User: The target is a putative transcriptional regulator from Enterobacteriaceae.

Target sequence: MYWIINDNIEFWPEHRKLISVHNADLNVVLTTPASRCLSLLLEAFPDVVAQQDFFTRVWEEEGMRVPTNTLYQNISIIRRGFRAVGDTTHSLIATVPRRGFKIHNDINIQNHVINSSTDAHTHNAPPAIKLMRDTKRALVAQRISITKSSNIIKVI

Starting minibinder: NELKKQVEYMIKSYKEFDIEKLDFADMVDNFLEENKEELTEEILEFFKEKFKPYYEEFKEEYDKIFGQ

The two are predicted to dock like this:
């Protein structure tokens, strides 16, 4: 599963990775708490995520208690990550004073769920990219590995 | 003083994590509201002194928080 943010950033929660849609060499890895905060924001889009919901779902469910400003530290990590992968100077995350944070409702947000049988080919994520590269070996191995995405095992 | 330690940590986080001005102002607003019954003139003066190096950067937010 991955997200497309503002048509120019891929976010891969499983790998905590932000990747430029336009240049895969532009990528960063977020800290675990920052990645979880971003996931909450995306899942709630376009709604506000309350500060207490961040503390409960990012830290307390993992048995941790953190100072209040830790949330702001992790929001800053996300904002820096967006800038590092080529987002413009526009802020994608809005501060809702004394309530929490949200993604601006005019930002295009897409969620792509990967079915392991169908989505292995097109994404600049480590697992998906590796699977696409291995397709060539499957064809050489004949018959068995051409496989599921083409429906054509028997061509060889 | 526990509140003074919290003030120092809050201001240190601003610089250390490159927190945006609006987010820092919001963080300060939350601190003041959460602790409003324990805030003394001493704590507020301590905040002002620790914040002073950042005053020009934060002039509008500072004036909103402290009323000039």
């Amino acid at each position: 599963m991955y997200w497309i943010i503002n048509d120019n950033i891929e976010f891969w929660p499983e790998h905590r990775k932000l990747i430029s849609v336009h240049n895969a060499d532009l990528n960063v890895v977020l800290t675990t708490p920052a990645s979880r905060c971003l996931s909450l924001l995306l899942e709630a889009f376009p709604d506000v995520v309350a500060q207490q919901d961040f503390f409960t779902r990012v830290w307390e469910e993992e048995g941790m208690r953190v100072p209040t400003n830790t949330l702001y530290q992790n929001i800053s990590i996300i904002r820096r990550g967006f800038r590092a992968v080529g987002d413009t100077t526009h802020s994608l995350i809005a501060t809702v004073p004394r309530r929490g944070f949200k993604i601006h409702n005019d930002i295009n947000i897409q969620n792509h769920v990967i079915n392991s049988s169908t989505d292995a080919h097109t994404h600049n994520a480590p697992p998906a990219i590796k699977l696409m590269r291995d397709t060539k070996r499957a064809l050489v191995a004949q018959r068995i590995s051409i496989t599921k995405s083409s429906n054509i095992i028997k061509v060889i | 003083n526990e509140l003074k330690k919290q003030v120092e940590y809050m201001i240190k986080s601003y610089k250390e994590f490159d927190i945006e001005k609006l987010d820092f102002a919001d963080m300060v607003d939350n601190f003041l509201e959460e602790n409003k019954e324990e805030l003394t003139e001493e704590i507020l003066e301590f905040f002002k002194e620790k914040f002073k190096p950042y005053y020009e950067e934060f002039k509008e937010e500072y004036d909103k928080i402290f009323g000039q």

All structures and binding changes here come from computational prediction, not measurement.

The first variant mutates the binder with F17Y, L22V and E34F. F17 contacts target Q73 and S76, L22 rests on T95, and E34 grazes T68. How does it rank against the start?

Advisor: Far below it in predicted binding. The model finds no reliable pose, and the three mutations cannot be judged separately here. The starting design remains the current lead.

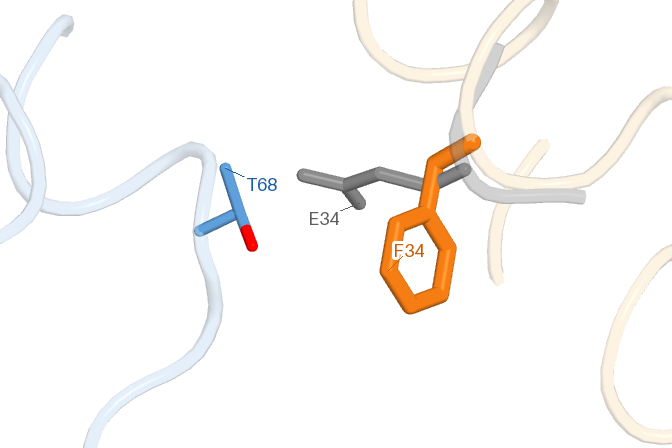
Binder mutation E34F near target T68, with the old side chain gray, the new one orange and target residues blue. Dashes in these pictures mark polar contacts in a single prediction; the text follows the consensus of the predictions, so the two can differ.

User: Next come F17M, M27F and E34D. Binder M27 lies against target N69 and Y72. Is affinity gained or lost?

Advisor: It is predicted to be lost. M17 adds target I77 and F27 adds T68, while D34 has no steady partner. The pose shifts, bringing new contacts with P97 and R98, so the extra contacts do not explain the decline.

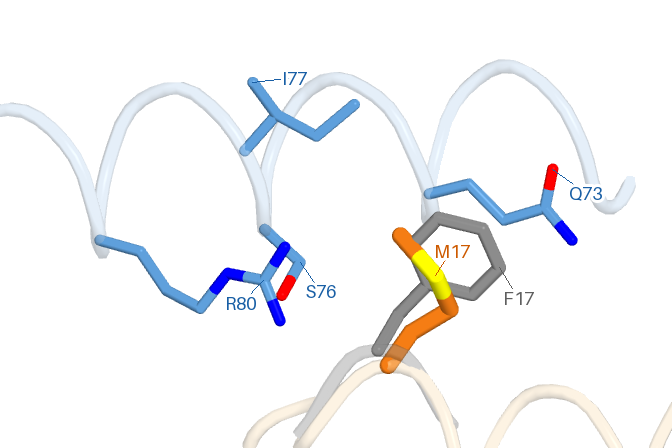
F17M among target Q73, S76, I77 and R80.

User: Binder D23 forms a salt bridge with target R79 and a hydrogen bond with T95. What is the impact of D23K?

Advisor: Strongly negative in the prediction, with no dependable complex. Lysine puts a positive charge where a negative one paired with R79, so repulsion is a plausible contributor.

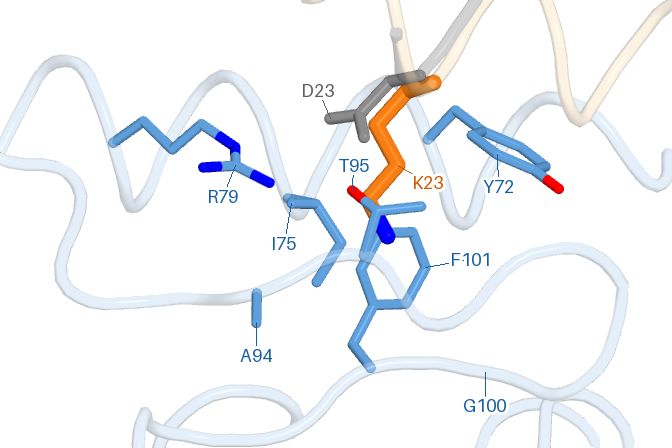
D23K near target Y72, R79, T95 and F101.

User: Returning to the binder positions by target Q73, Y72 and T68, explain what F17H, M27V and E34K do.

Advisor: They impair predicted binding. In a shifted pose, H17 keeps Q73 and makes backbone hydrogen bonds with S76 and R80, but V27 loses N69 and K34 finds no stable contact. Binder S13 also loses its hydrogen bond to Q73. A looser hold around N69 and Q73 may be responsible.

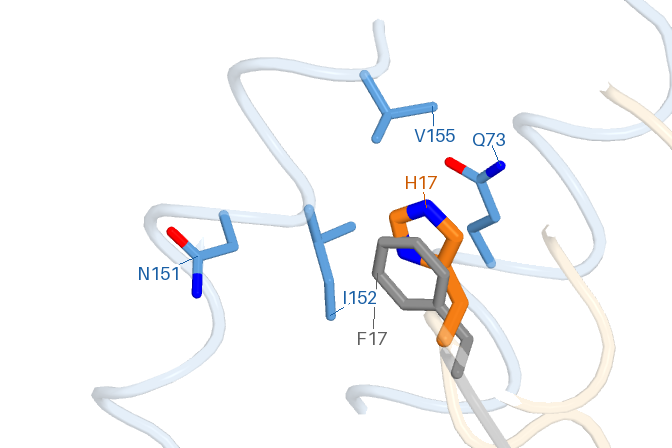
F17H with target Q73, N151, I152 and V155.

User: Binder I19 touches target Y72 and Q73, E20 pairs with R79 and R83, and D26 hydrogen-bonds to Y72 and the R98 backbone. Where does a variant with I19T, E20K and D26E rank?

Advisor: Far below the current lead in modelled binding, without a credible pose. Placing lysine beside two arginines is suspect, though the more polar T19 or longer E26 could also contribute.

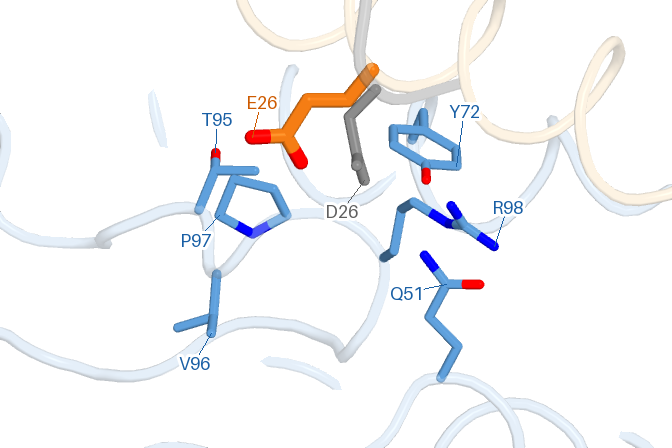
D26E near target Y72, T95, P97 and R98.

User: Does D23N, at the binder's contact with target R79 and T95, gain or lose affinity?

Advisor: It loses heavily in the prediction, and no pose is trustworthy. Asparagine has nearly the shape of aspartate and can still hydrogen-bond, which suggests that the negative charge itself matters.

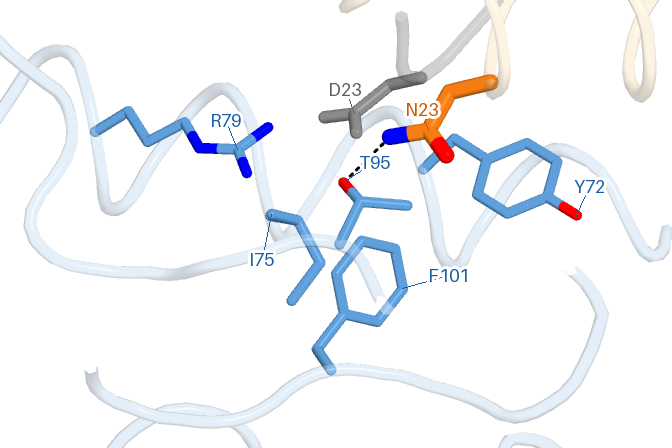
D23N beside target Y72, R79, T95 and F101.

User: What is the impact of D23Q, again facing target R79, with M27F by Y72 and E34D by T68?

Advisor: Most likely very negative, as the model cannot settle on a complex. M27F and E34D still allowed a pose when combined with F17M, so suspicion falls on losing the charge at binder position 23.

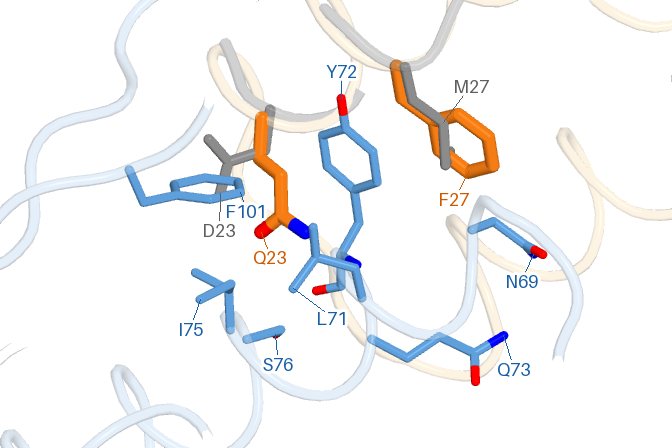
D23Q and M27F near target N69, Y72, Q73 and F101.

User: Explain what D23N, D26Q and N30L do together. Binder D26 and N30 both hydrogen-bond to target Y72.

Advisor: They sharply impair predicted binding and leave no reliable pose. D23N does that alone, so this says little about the other two.

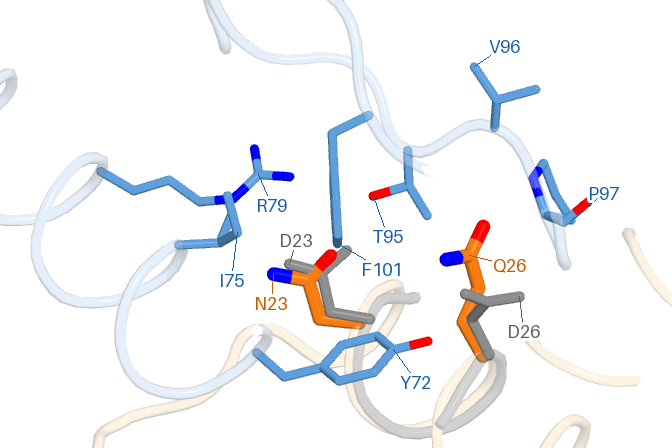
D26Q and D23N near target Y72, R79, T95 and P97.

User: Binder D18 makes a backbone hydrogen bond with target S76. How does D18N rank when joined by D23W and N30W, at the R79 and Y72 contacts?

Advisor: Far below the current lead in the computed ranking, with no convincing placement. Losing the D23 salt bridge could be enough, masking whatever the other mutations do.

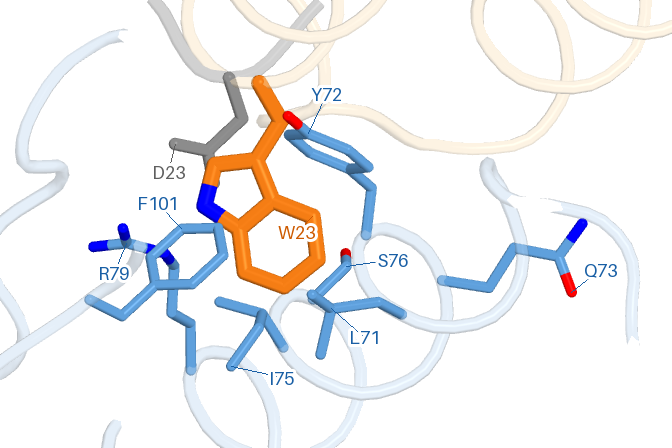
D23W among target Y72, I75, R79 and F101.

User: Does D23V alone, opposite target R79 and T95, raise or lower affinity?

Advisor: It greatly lowers predicted affinity, and the pose is again uncertain. Valine offers neither a salt bridge nor a side-chain hydrogen bond. Positive, neutral polar and hydrophobic replacements all point to a need for the carboxylate.

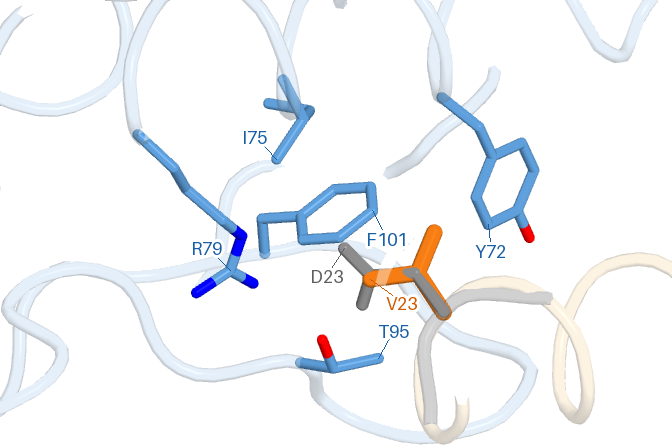
D23V near target I75, R79, T95 and F101.

User: Binder E33 forms a salt bridge with target R98. What is the impact of E33A with I19V, by Y72 and Q73, and E34D, by T68?

Advisor: Negative, the model suggests. V19 keeps Y72 but loses Q73, A33 hardly reaches R98, and D34 has no lasting contact. Binder L22 also leaves T95. All three side chains are shorter, so several small losses may add up.

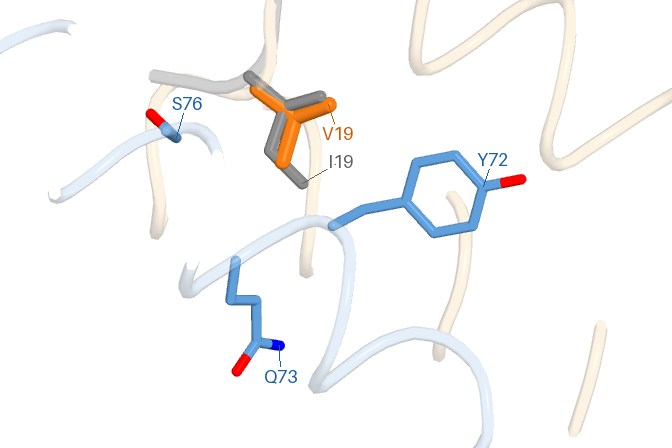
I19V beside target Y72, Q73 and S76.

User: Explain what E34F does by itself, given that E34 only brushes target T68.

Advisor: It severely impairs predicted binding, leaving no dependable pose, and could account for the first variant's result. Such a faint contact does not explain the size of the effect. A bulky hydrophobic ring may simply fit poorly in this polar spot.

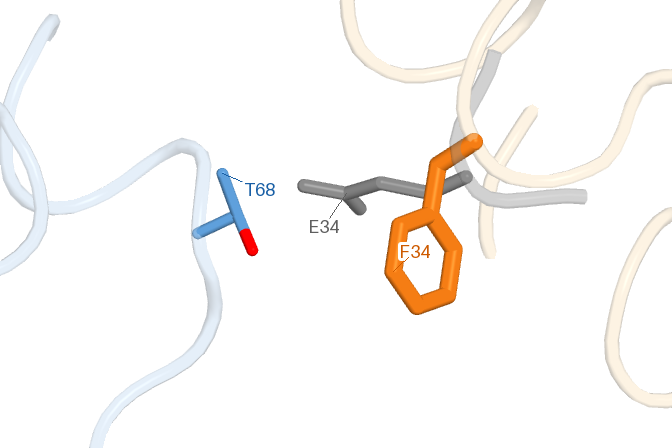
E34F next to target T68.

User: Binder Y9 and S13 both contact target N69 and hydrogen-bond to Q73, while E20 pairs with R79 and R83. Where does Y9T with S13Y and E20Q rank?

Advisor: Far below the current lead in predicted binding, with no clear pose. Threonine may be too short, tyrosine may crowd the space serine occupied, and glutamine lacks the charge. Their effects cannot be separated.

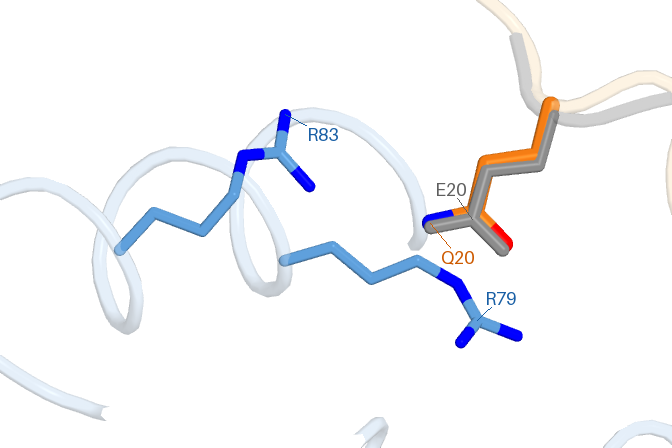
E20Q facing target R79 and R83.

User: Do D29F, N30W and F58Y gain or lose affinity? Binder D29 and F58 have no steady target contact, and N30 hydrogen-bonds to target Y72.

Advisor: They gain predicted affinity, and this variant becomes the current lead. F29 lies against target R98, W30 meets Q51, R98 and I146, and Y58 stays out of contact. As the pose shifts, binder I65 engages P97 and R98 and F17 reaches I77, although the E20 bridge to R83 and some D26 packing are lost. Aromatic rings suit arginine's flat charged group and aliphatic stem, which may explain the gain, but no single mutation can be credited.

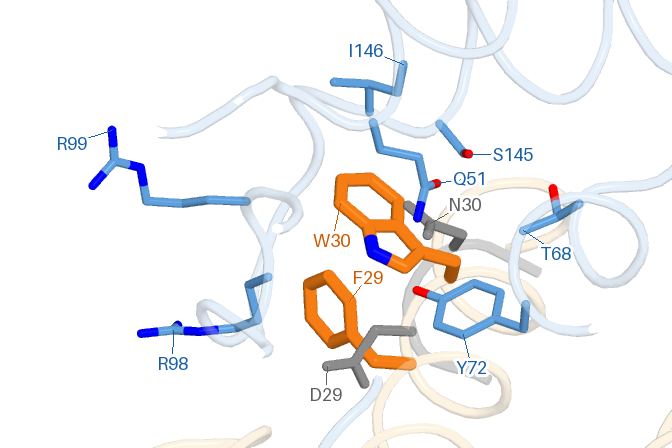
N30W and D29F near target Q51, Y72, R98 and I146.

User: In this new lead, binder loop residue D18 only skims target S76 and R80. What is the impact of D18W?

Advisor: Positive, by prediction, so it is carried forward into the current lead. W18 packs against R80 and makes a backbone hydrogen bond with S76. The pose adjusts, and binder K48 meets I156. The broad indole probably covers the arginine better than a short aspartate can.

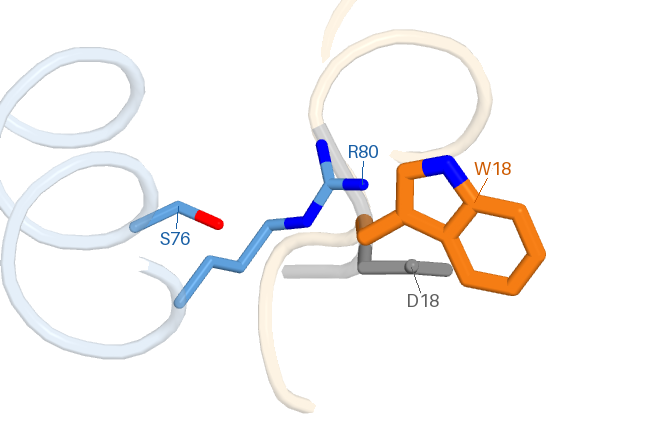
D18W beside target S76 and R80.

User: Binder W30 now rests on target Q51 and R98. Explain what W30L does.

Advisor: It greatly weakens modelled binding. L30 keeps Q51 and touches F55 and T68, but leaves R98. The pose moves, binder F47 and K48 lose I156, and I65 loses its backbone hydrogen bond with R98. The large ring seems to hold an arrangement that leucine cannot.

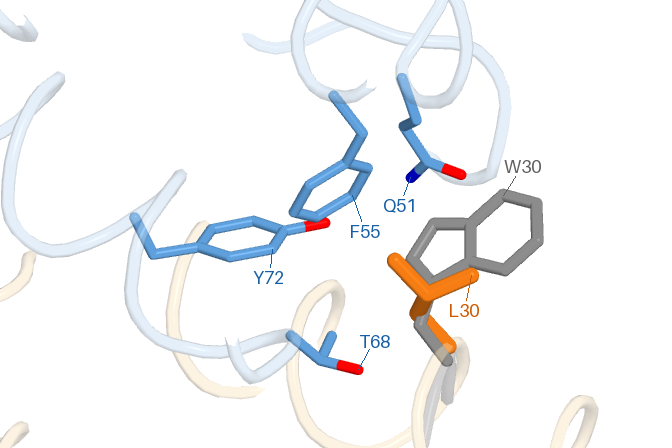
W30L among target Q51, F55, T68 and Y72.

User: How does a variant with M27R, F51Y and Y55H rank? Binder M27 touches target N69 and Y72, while in the third helix F51 contacts I156 and Y55 contacts I153 and I156.

Advisor: Far below the current lead in predicted binding, and without a reliable pose. Each mutation makes a packing residue more polar, and burying the charge of R27 could be costly, but none is tested alone.

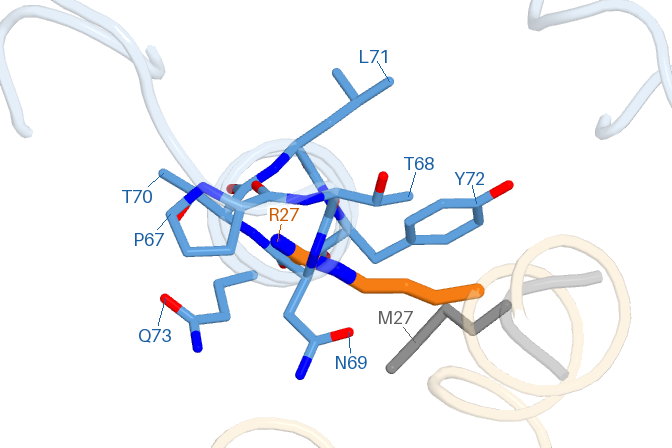
M27R near target T68, N69, Y72 and Q73.

User: Does Y55W, at the binder's contact with target I153 and I156, gain or lose affinity?

Advisor: It is expected to lose affinity. W55 keeps I156 but not I153. Binder L32 picks up I153 and E33 hydrogen-bonds to S149, apparently without compensating. Tyrosine may fit the two isoleucines better than the larger ring.

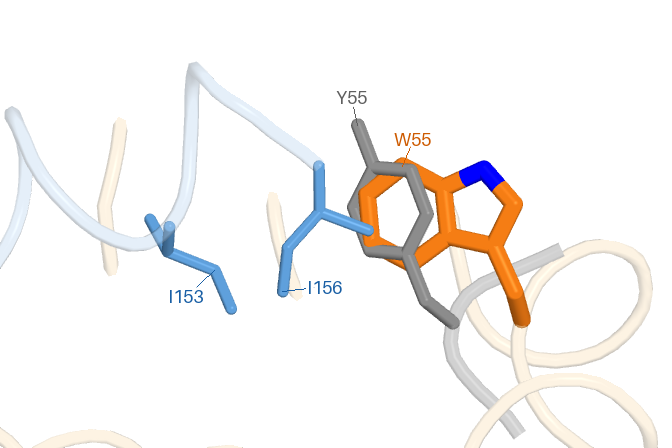
Y55W against target I153 and I156.

User: What is the impact of F29A, K48R and F51L? Binder F29 contacts target R98 and I146, K48 contacts V155 and I156, and F51 contacts I156.

Advisor: Negative in the prediction, so the current lead stands. A29 scarcely meets R98, and neither R48 nor L51 holds a target contact. Binder F47 loses I156 and I65 loses its bond to R98, though W30 gains a hydrogen bond to Y72. Reduced packing at both patches is the likely cause.

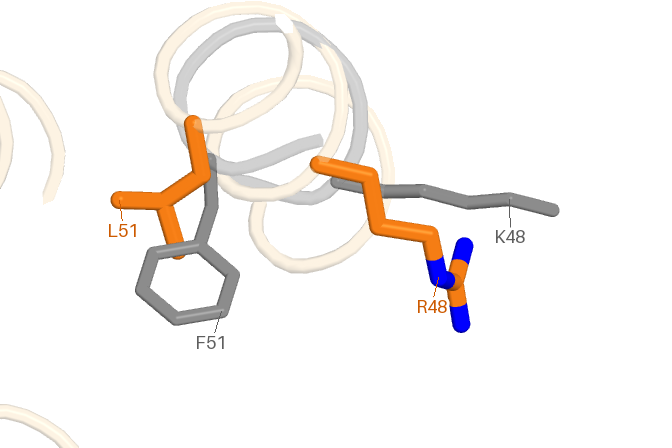
K48R and F51L, with no target residue close enough to be drawn.

User: Which design is best overall?

Advisor: The one carrying D18W, D29F, N30W and F58Y. It is predicted to bind far better than the start, with a confidently modelled interface.

Final sequence: NELKKQVEYMIKSYKEFWIEKLDFADMVFWFLEENKEELTEEILEFFKEKFKPYYEEYKEEYDKIFGQ

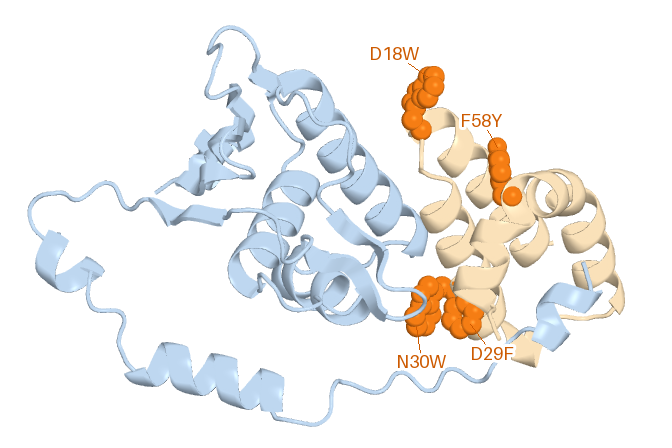
The final complex, with the target pale blue, the binder pale orange and the mutated side chains as orange spheres.

User: What does this target want from a binder?

Advisor: The predictions most clearly favor aspartate at binder position 23, pairing with target R79 and hydrogen-bonding to T95. They also favor tryptophan at 18 against R80 and at 30 against Q51 and R98, with F29 alongside on R98 and I146.

The rest of the modelled interface rests mainly on evidence from combined mutations. Binder Y9 and S13 hydrogen-bond around target N69 and Q73, E20 pairs with R79 and R83, and D26 bonds to Y72 and R98. Hydrophobic F17, I19 and M27 cover the helix bearing Y72 and Q73. In the binder's third helix, F47, K48, F51 and Y55 cover the target's hydrophobic tail, from I153 to I156.

The predictions disfavor removing or reversing the charge at 23, shrinking W30 to leucine, enlarging Y55 to tryptophan, and putting phenylalanine in place of E34, which hydrogen-bonds to target T68 in the final design.